# Substitutions in a minibinder against a Stephania Bet v I/Major latex protein domain

The target was a Bet v I/Major latex protein domain-containing protein from Stephania.

Target sequence: MAQLSRQHVLDVENQIKCPANKLFDFIKNNFTMLPQIFPSVLKGEVLEGDGNSLGSVNRWEYVLGVRRAENGANPDEILVVKEKLVEIDEKNMSFTREGIEGDVMKNYKRFDLKAIVIPKGTDDESILKMSIIFEKFNENDPHPYPYLHFFERMATMFGSHLNKPVITQ

Starting binder sequence: GTVIRYRLPPEEIPPGATEEAEEVRERLRSALRGARIPARVSVRVGDDEIEIEVETDGLEGFDRFFDRAERRLEAIARRRR

A model of the two together, with the target as the first chain:
């Protein structure tokens, strides 16, 4: 009998008005721009690699910005995470960033973000799926909903950033 | 809109899990309707996973209902005969 990982997955899908390859290429190559384009990420630092290639390690300072601190987190609290880019699949337009250190690892044994971009019927639309793959320390500990909301807002921001209409005046 | 899914891989699906999961689905759907959050709720009990899925126009305000549903699904998945 094979031993199976007891991982749980909580994910959210958002429709983005952007071609799939453009969306994926932007996120993959410009993830280090988060402090410049996503207000909830306050600072970023590349610790290893270039920040966007396999094996890169990044450190982030961020706020969760949730309405309630249902898992005990204060929405204005500055949190820190160190994460590693452990998987890139360019053909299927996915990548995985593994939490290795920081505040999130105080609440979870495992906390990975997997993003996948899925073409939607037309050339100008995509689905961005943000999946949290996690393991709790105790079965009764809260699920990572503040992070689900955080990643949903991040997905929306990528869409807005890439679809900025030149609407001036 | 937005589709939210929670999946968990029980080691073994207990007897009655499908009926209990359907009750979770119905309670979640009813709670969301009572809160006037338009949503489509489905649940699936397979050989190697239990999944609940919500399609909705937004995440605001729904997460506490979904958390309750997920904890019930976890309880189903942990129970043994």
């Amino acid at each position: 009998m094979a031993q199976l990982s007891r991982q749980h997955v909580l994910d959210v899908e958002n429709q983005i008005k952007c071609p799939a390859n453009k969306l994926f290429d932007f996120i993959k190559n410009n993830f280090t721009m988060l402090p410049q384009i996503f207000p909830s990420v306050l600072k970023g630092e590349v610790l290893e690699g270039d920040g966007n290639s396999l094996g890169s390690v990044n450190r982030w300072e961020y706020v969760l910005g949730v309405r309630r601190a249902e898992n005990g987190a204060n929405p204005d609290e500055i949190l820190v995470v160190k994460e590693k880019l452990v998987e890139i699949d360019e053909k299927n337009m996915s990548f995985t960033r593994e939490g290795i250190e920081g505040d999130v690892m105080k609440n979870y044994k495992r906390f990975d973000l997997k993003a996948i971009v899925i073409p939607k019927g037309t050339d100008d639309e995509s689905i961005l799926k943000m999946s949290i793959i996690f393991e709790k320390f105790n079965e009764n500990d809260p699920h990572p909903y503040p992070y689900l909301h955080f990643f949903e807002r991040m997905a929306t921001m990528f869409g807005s950033h890439l679809n900025k209409p030149v609407i001036t005046q | 809109g937005t589709v939210i899914r929670y999946r968990l891989p029980p080691e073994e699906i207990p007897p009655g899990a499908t009926e209990e999961a359907e009750e979770v689905r119905e309670r979640l759907r009813s709670a969301l309707r009572g809160a006037r959050i338009p949503a489509r709720v489905s649940v699936r009990v397979g050989d190697d996973e239990i999944e609940i899925e919500v399609e909705t126009d937004g995440l605001e305000g729904f997460d506490r209902f979904f958390d309750r549903a997920e904890r019930r699904l976890e309880a189903i998945a942990r129970r043994r005969r």

All structures and binding outcomes described here were computed predictions, and none was measured.

## The binder's first strand

Round 1 tested I4Y+R7E+E60D. Binder Ile4 grazed target residues including Val12 and Leu148, Arg7 paired backbones with target Val9 and formed a salt bridge with target Asp11, and Glu60 formed one with target Arg67. The variant was predicted to underperform the starting baseline by far. It could not be placed reliably, perhaps partly because the new glutamate would face the like-charged target Asp11.

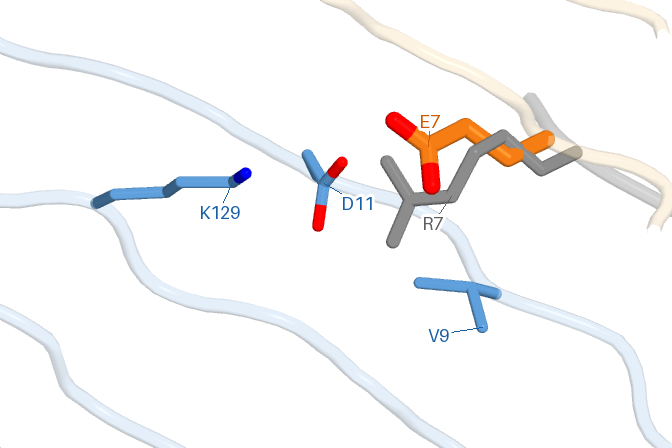
R7E is shown with target Val9, Asp11 and Lys129, with the old side chain gray, the new one orange and target residues blue. Here and below, any dashes link polar atoms that lie close in one sampled model; the description keeps to bonds found in a majority of the models.

Round 2 tested I4K+P9I+P10Q. Binder Ile4 made only glancing contacts, Pro9 rested on target Gln7, and Pro10 had no steady partner. The set was predicted to be strongly stabilizing for binding and became the baseline. Binder Lys4 met target Val12, Ile9 paired backbones with target Gln7, and Gln10 hydrogen-bonded to target Arg6. Proline lacks a backbone NH, so replacing it plausibly extended the strand pairing, although no substitution was isolated.

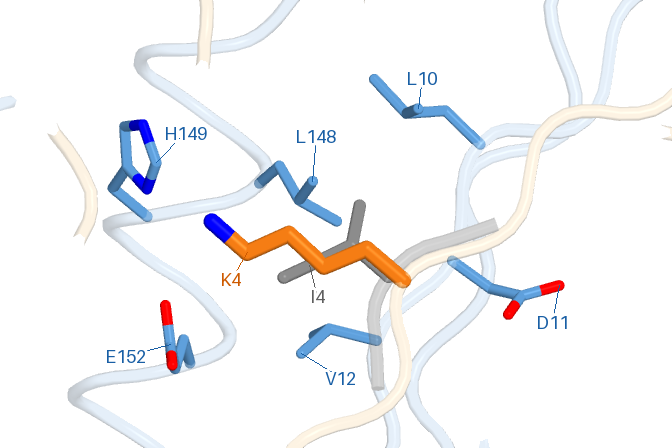
I4K is shown with target Leu10, Asp11, Val12, Leu148, His149 and Glu152.

Round 3 tested Y6E+I9V+R71Q. Binder Tyr6 hydrogen-bonded to target His8 and lay against target Leu10 and His143, Ile9 paired with target Gln7, and Arg71 bonded to the backbone of target Asp141. The prediction classed the set as strongly affinity-reducing. No dependable pose emerged, possibly because glutamate suited the partly nonpolar site of binder Tyr6 poorly.

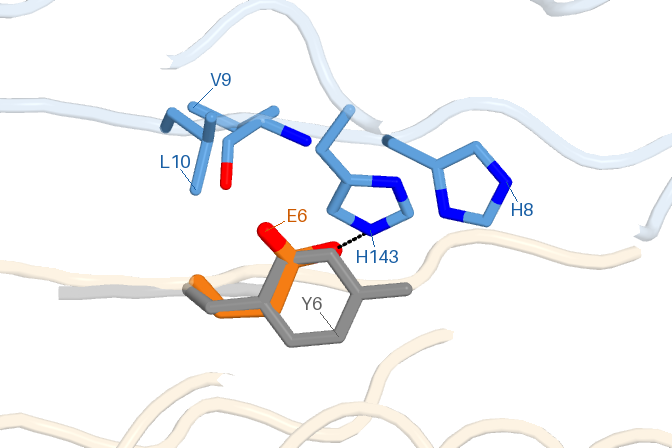
Y6E is shown with target His8, Val9, Leu10 and His143.

## The binder's second helix and neighboring strand

Round 4 tested E70V alone. Binder Glu70 lay against target His143 and Tyr145 and hydrogen-bonded to both. With valine, the complex was predicted to be more stable, and this became the baseline. Binder Val70 kept contact with target His143, while binder Asp67 took up hydrogen bonds to both target rings. A compact nonpolar residue may have avoided the cost of burying a second carboxylate there.

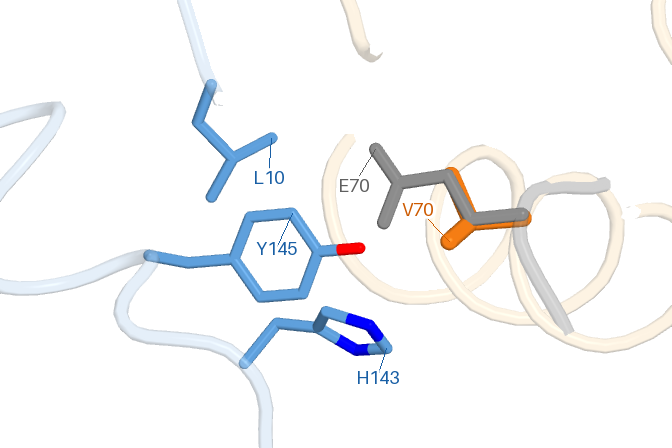
E70V is shown with target Leu10, His143 and Tyr145.

Round 5 tested R5E+L8E+E74N. Binder Arg5 formed salt bridges with target Asp11 and Glu13, Leu8 touched target Arg6, and Glu74 engaged target His8, Lys136 and His143. Against the target, this made for a far worse predicted binder. Its placement was uncertain, but repulsion between binder Glu5 and the two target acids was a plausible contributor.

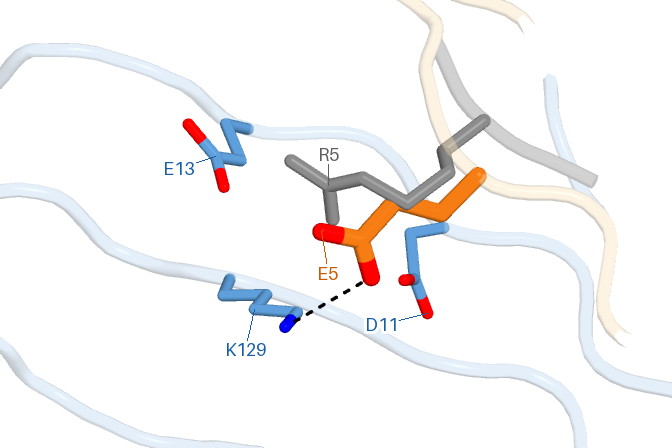
R5E is shown with target Asp11, Glu13 and Lys129.

Round 6 tested R78A, at a binder arginine that formed a salt bridge with target Glu139. The substitution had essentially no predicted effect and was not kept. Alanine merely brushed target Arg6, suggesting that the bridge contributed little overall.

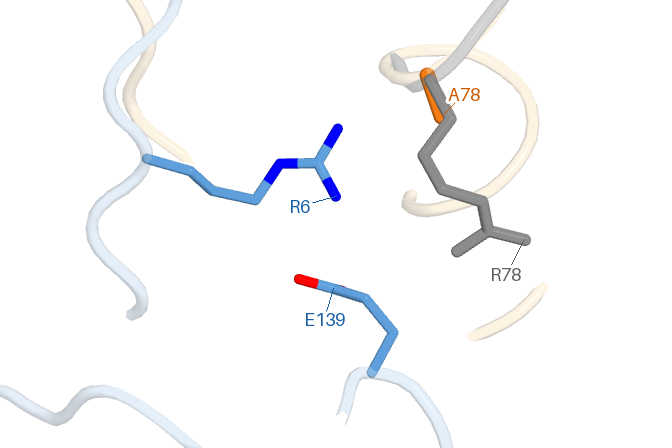
R78A is shown with target Arg6 and Glu139.

Round 7 tested E11T+R71V+E74N. Binder Glu11 grazed target Ser5, Arg71 bonded to the backbone of target Asp141, and Glu74 engaged target His8, Lys136 and His143. The variant was predicted to fall far below the baseline. It adopted a different pose, with binder Thr11 bonded to target His8, Val71 disengaged, and Asn74 scarcely reaching target Glu139. Loss of the helix's polar anchors may have allowed the move.

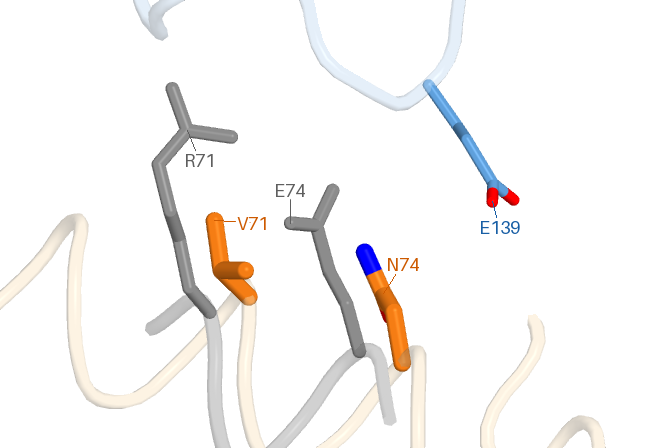
E74N and R71V are shown with target Glu139, with the old binder laid onto the new pose.

Round 8 tested R7T+I9M+D63F. Binder Arg7 and Ile9 paired with target Val9 and Gln7, respectively, while Asp63 touched target Tyr145 and hydrogen-bonded to target His149. The modelled verdict was strongly destabilizing for binding. Phenylalanine could not supply that hydrogen bond, but without a reliable pose the cause remained open.

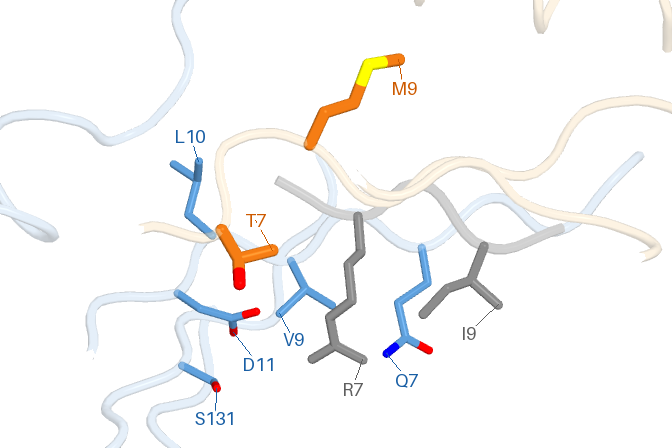
R7T and I9M are shown with target Gln7, Val9, Leu10, Asp11 and Ser131, with the variant laid onto the earlier design's pose.

## The paired strands and flanking side chains

Round 9 tested R5S+E20L+E53R. Binder Arg5 bridged target Asp11 and Glu13 but lay near the positive target Lys129, while binder Glu20 and Glu53 had no steady target contacts. The set was predicted to be affinity-enhancing and became the baseline. Binder Ser5 kept the backbone pairing and hydrogen-bonded to target Asp11, Arg53 took over the bridge to target Glu13, and Leu20 stayed off the interface. Relocating the positive charge may have satisfied the acids with less repulsion from target Lys129.

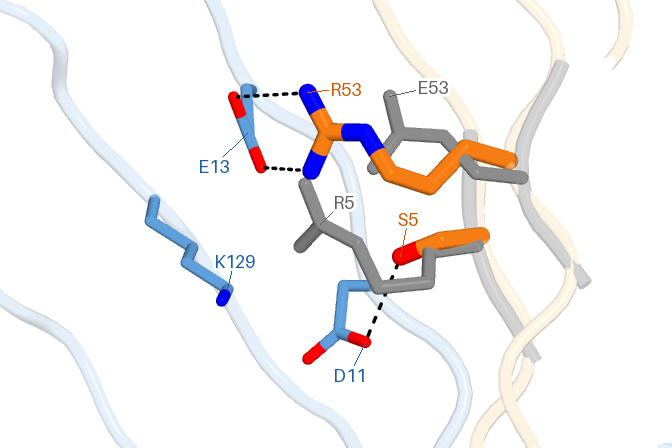
R5S and E53R are shown with target Asp11, Glu13 and Lys129.

Round 10 tested K4I+Y6L+V70F. Binder Lys4 now lay along target Leu148 and His149 and bridged to target Glu152, Tyr6 engaged target His8 and Leu10, and Val70 touched target His143. With these substitutions, the complex was expected to be less stable. Binder Ile4 retained only target Leu148, and Leu6 made faint contacts, whereas Phe70 reached target His8, Phe134 and His143. The added aromatic packing apparently did not offset the lost polar interactions.

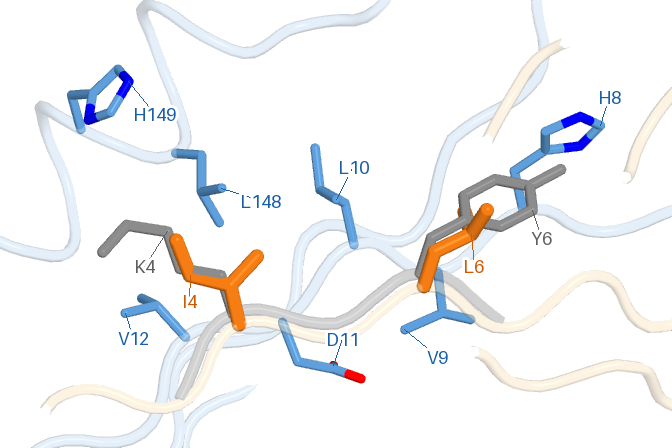
K4I and Y6L are shown with target His8, Val9, Leu10, Asp11, Val12, Leu148 and His149.

Round 11 tested Y6I+R7L+R81H. Binder Tyr6 hydrogen-bonded to target His8, Arg7 bridged to target Asp11, and Arg81 had no steady partner. The result was a worse predicted binder. Binder Ile6 touched target His8 and Leu10, Leu7 still paired with target Val9, and His81 remained unengaged. The missing hydrogen bond and salt bridge offered a likely explanation.

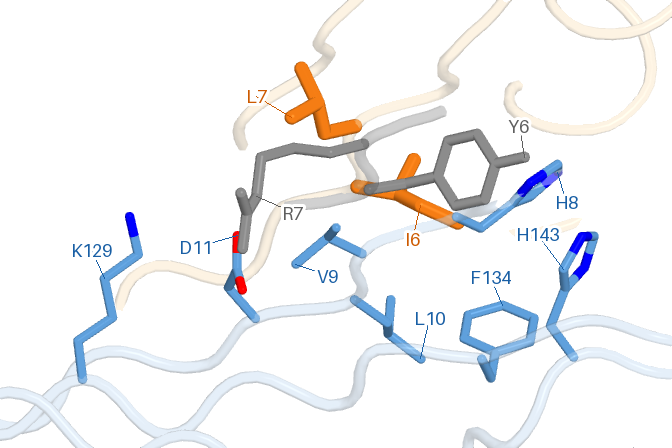
R7L and Y6I are shown with target His8, Val9, Leu10, Asp11, Lys129, Phe134 and His143.

Round 12 tested R7I+I9D+R81M. Binder Arg7 engaged target Val9 and Asp11, Ile9 lay against target Gln7, and Arg81 was free of the target. The set was computed to be highly unfavorable. Backbone pairing survived, and binder Asp9 hydrogen-bonded to target Gln7, while Met81 made no steady contact. Both strand positions lost their packing and the bridge to target Asp11 disappeared, suggesting that pairing alone was insufficient.

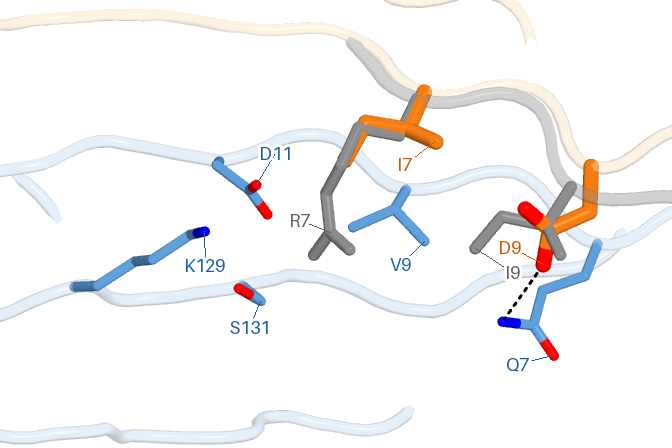
R7I and I9D are shown with target Gln7, Val9, Asp11, Lys129 and Ser131.

Round 13 tested V3M+I9H+E11F. Binder Val3 and Ile9 paired with target Glu13 and Gln7, respectively, and Glu11 rested on target Leu4. The variant was predicted to underperform the baseline by a wide margin. The pose shifted, binder Met3 and His9 lost their backbone bonds, and Phe11 found no steady partner. Both ends of the pairing had come loose, which probably accounted for the decline.

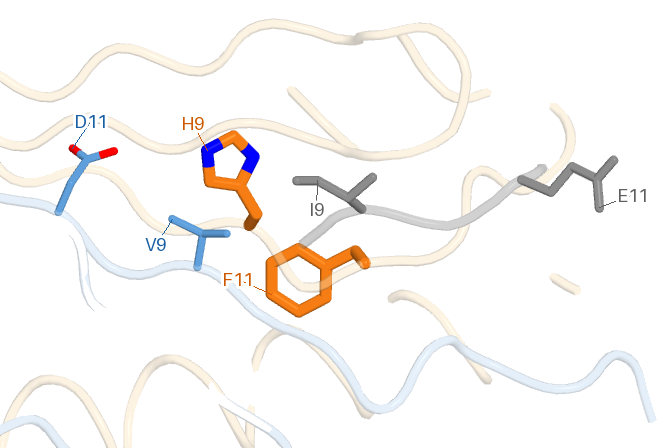
I9H and E11F are shown with target Val9 and Asp11, with the old binder laid onto the new pose.

## The interface edges and central strand

Round 14 tested K4I+I9R+R78A. Binder Lys4 and Arg78 bridged to target Glu152 and Glu139, respectively, and Ile9 paired with target Gln7. The set was predicted to be about neutral for binding and was not adopted. Binder Ile4 packed against target Val12 and Leu148, Arg9 preserved both pairing and packing with target Gln7, and Ala78 made only slight contacts. Neither salt bridge appeared essential, although opposing effects could have cancelled.

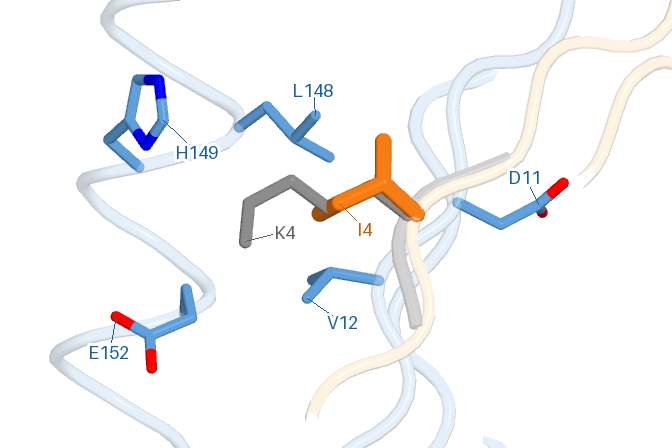
K4I is shown with target Asp11, Val12, Leu148, His149 and Glu152.

Round 15 tested R78A on the current baseline, where binder Arg78 bridged to target Glu139 and lay near target Arg6. It was classed as roughly affinity-neutral in the prediction and was not kept. Alanine again only grazed target Arg6, and relief of like-charge repulsion may have balanced the lost bridge.

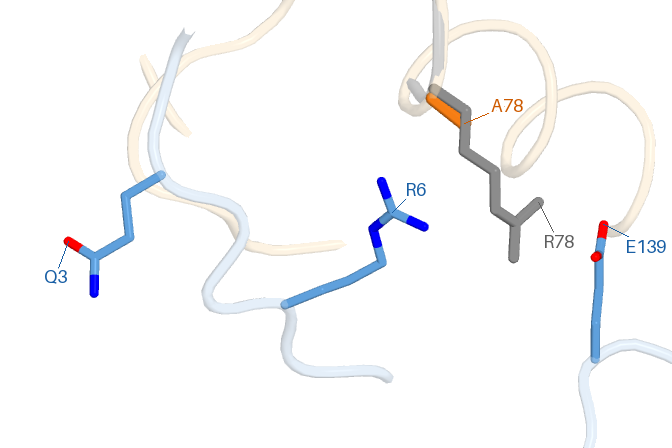
R78A is shown with target Gln3, Arg6 and Glu139.

Round 16 tested S5M+Y6M+A77Y. Binder Ser5 and Tyr6 hydrogen-bonded to target Asp11 and His8, respectively, while Ala77 brushed target Arg6. The modelled complex was far less stable. Binder Met5 lay over target Asp11 and Glu13, Met6 touched target His8, Leu10, Phe134 and His143, and Tyr77 had no steady contact. Broader packing seemingly could not replace the side-chain hydrogen bonds.

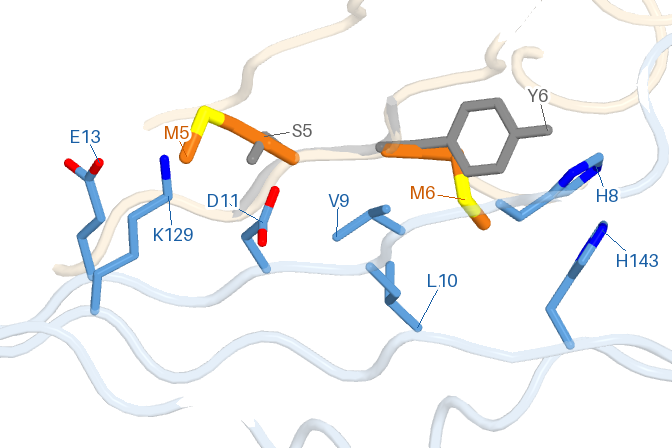
Y6M and S5M are shown with target His8, Val9, Leu10, Asp11, Glu13, Lys129 and His143.

Round 17 tested S5G+L8F+D63A. Binder Ser5 bonded to target Asp11, Leu8 touched target Arg6 and His8, and Asp63 engaged target Tyr145 and His149. These substitutions made for a much worse predicted binder. Binder Gly5 bonded through its backbone only, Phe8 kept just target His8, Ala63 disengaged, and Gln10 lost target Arg6. These losses, along with glycine's flexibility, may have loosened the interface.

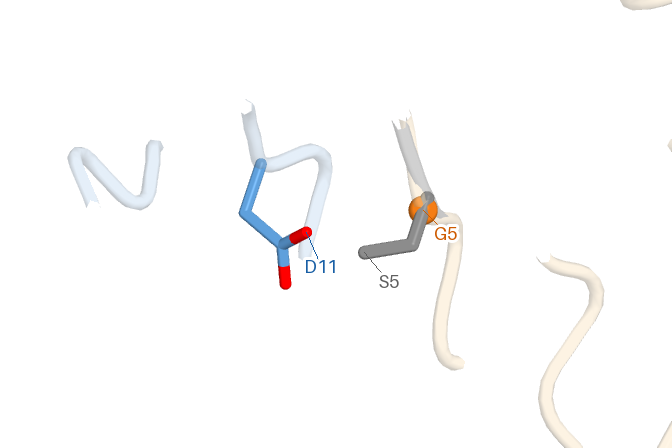
S5G is shown with target Asp11.

## What the predictions favored

The best design came from round 9, carried I4K+R5S+P9I+P10Q+E20L+E53R+E70V, and was predicted to bind far better than the start, with a confidently modelled interface.

Final binder sequence: GTVKSYRLIQEEIPPGATELAEEVRERLRSALRGARIPARVSVRVGDDEIEIRVETDGLEGFDRFFDRAVRRLEAIARRRR

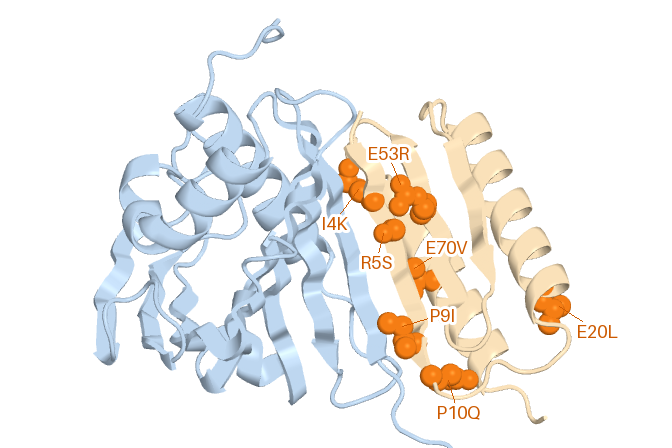
The whole final complex is shown with the target pale blue, the binder pale orange and side chains that differ from the start as orange spheres.

The predictions favored a binder strand whose positions 3, 5, 7 and 9 paired with target Glu13, Asp11, Val9 and Gln7. The preferred binder side chains were Val3, a small polar Ser5 accompanied by Arg53, an aromatic hydrogen-bonding Tyr6, a positive Arg7, a nonpolar Leu8 and a polar Gln10. Isoleucine or arginine could serve at binder position 9, and lysine or isoleucine at position 4. On the binder helix, the predictions favored a compact nonpolar Val70 among Asp63, Asp67, Arg71 and Glu74, which hydrogen-bonded to target residues from Asp141 to His149, while binder Arg78 was dispensable.

Most of these preferences were inferred from combined substitutions. With that limit, the predictions argued against prolines at the end of the binder's pairing strand, acids facing target Asp11 and Glu13, and trading the polar contacts of binder positions 5, 6, 7 or 63 for nonpolar bulk.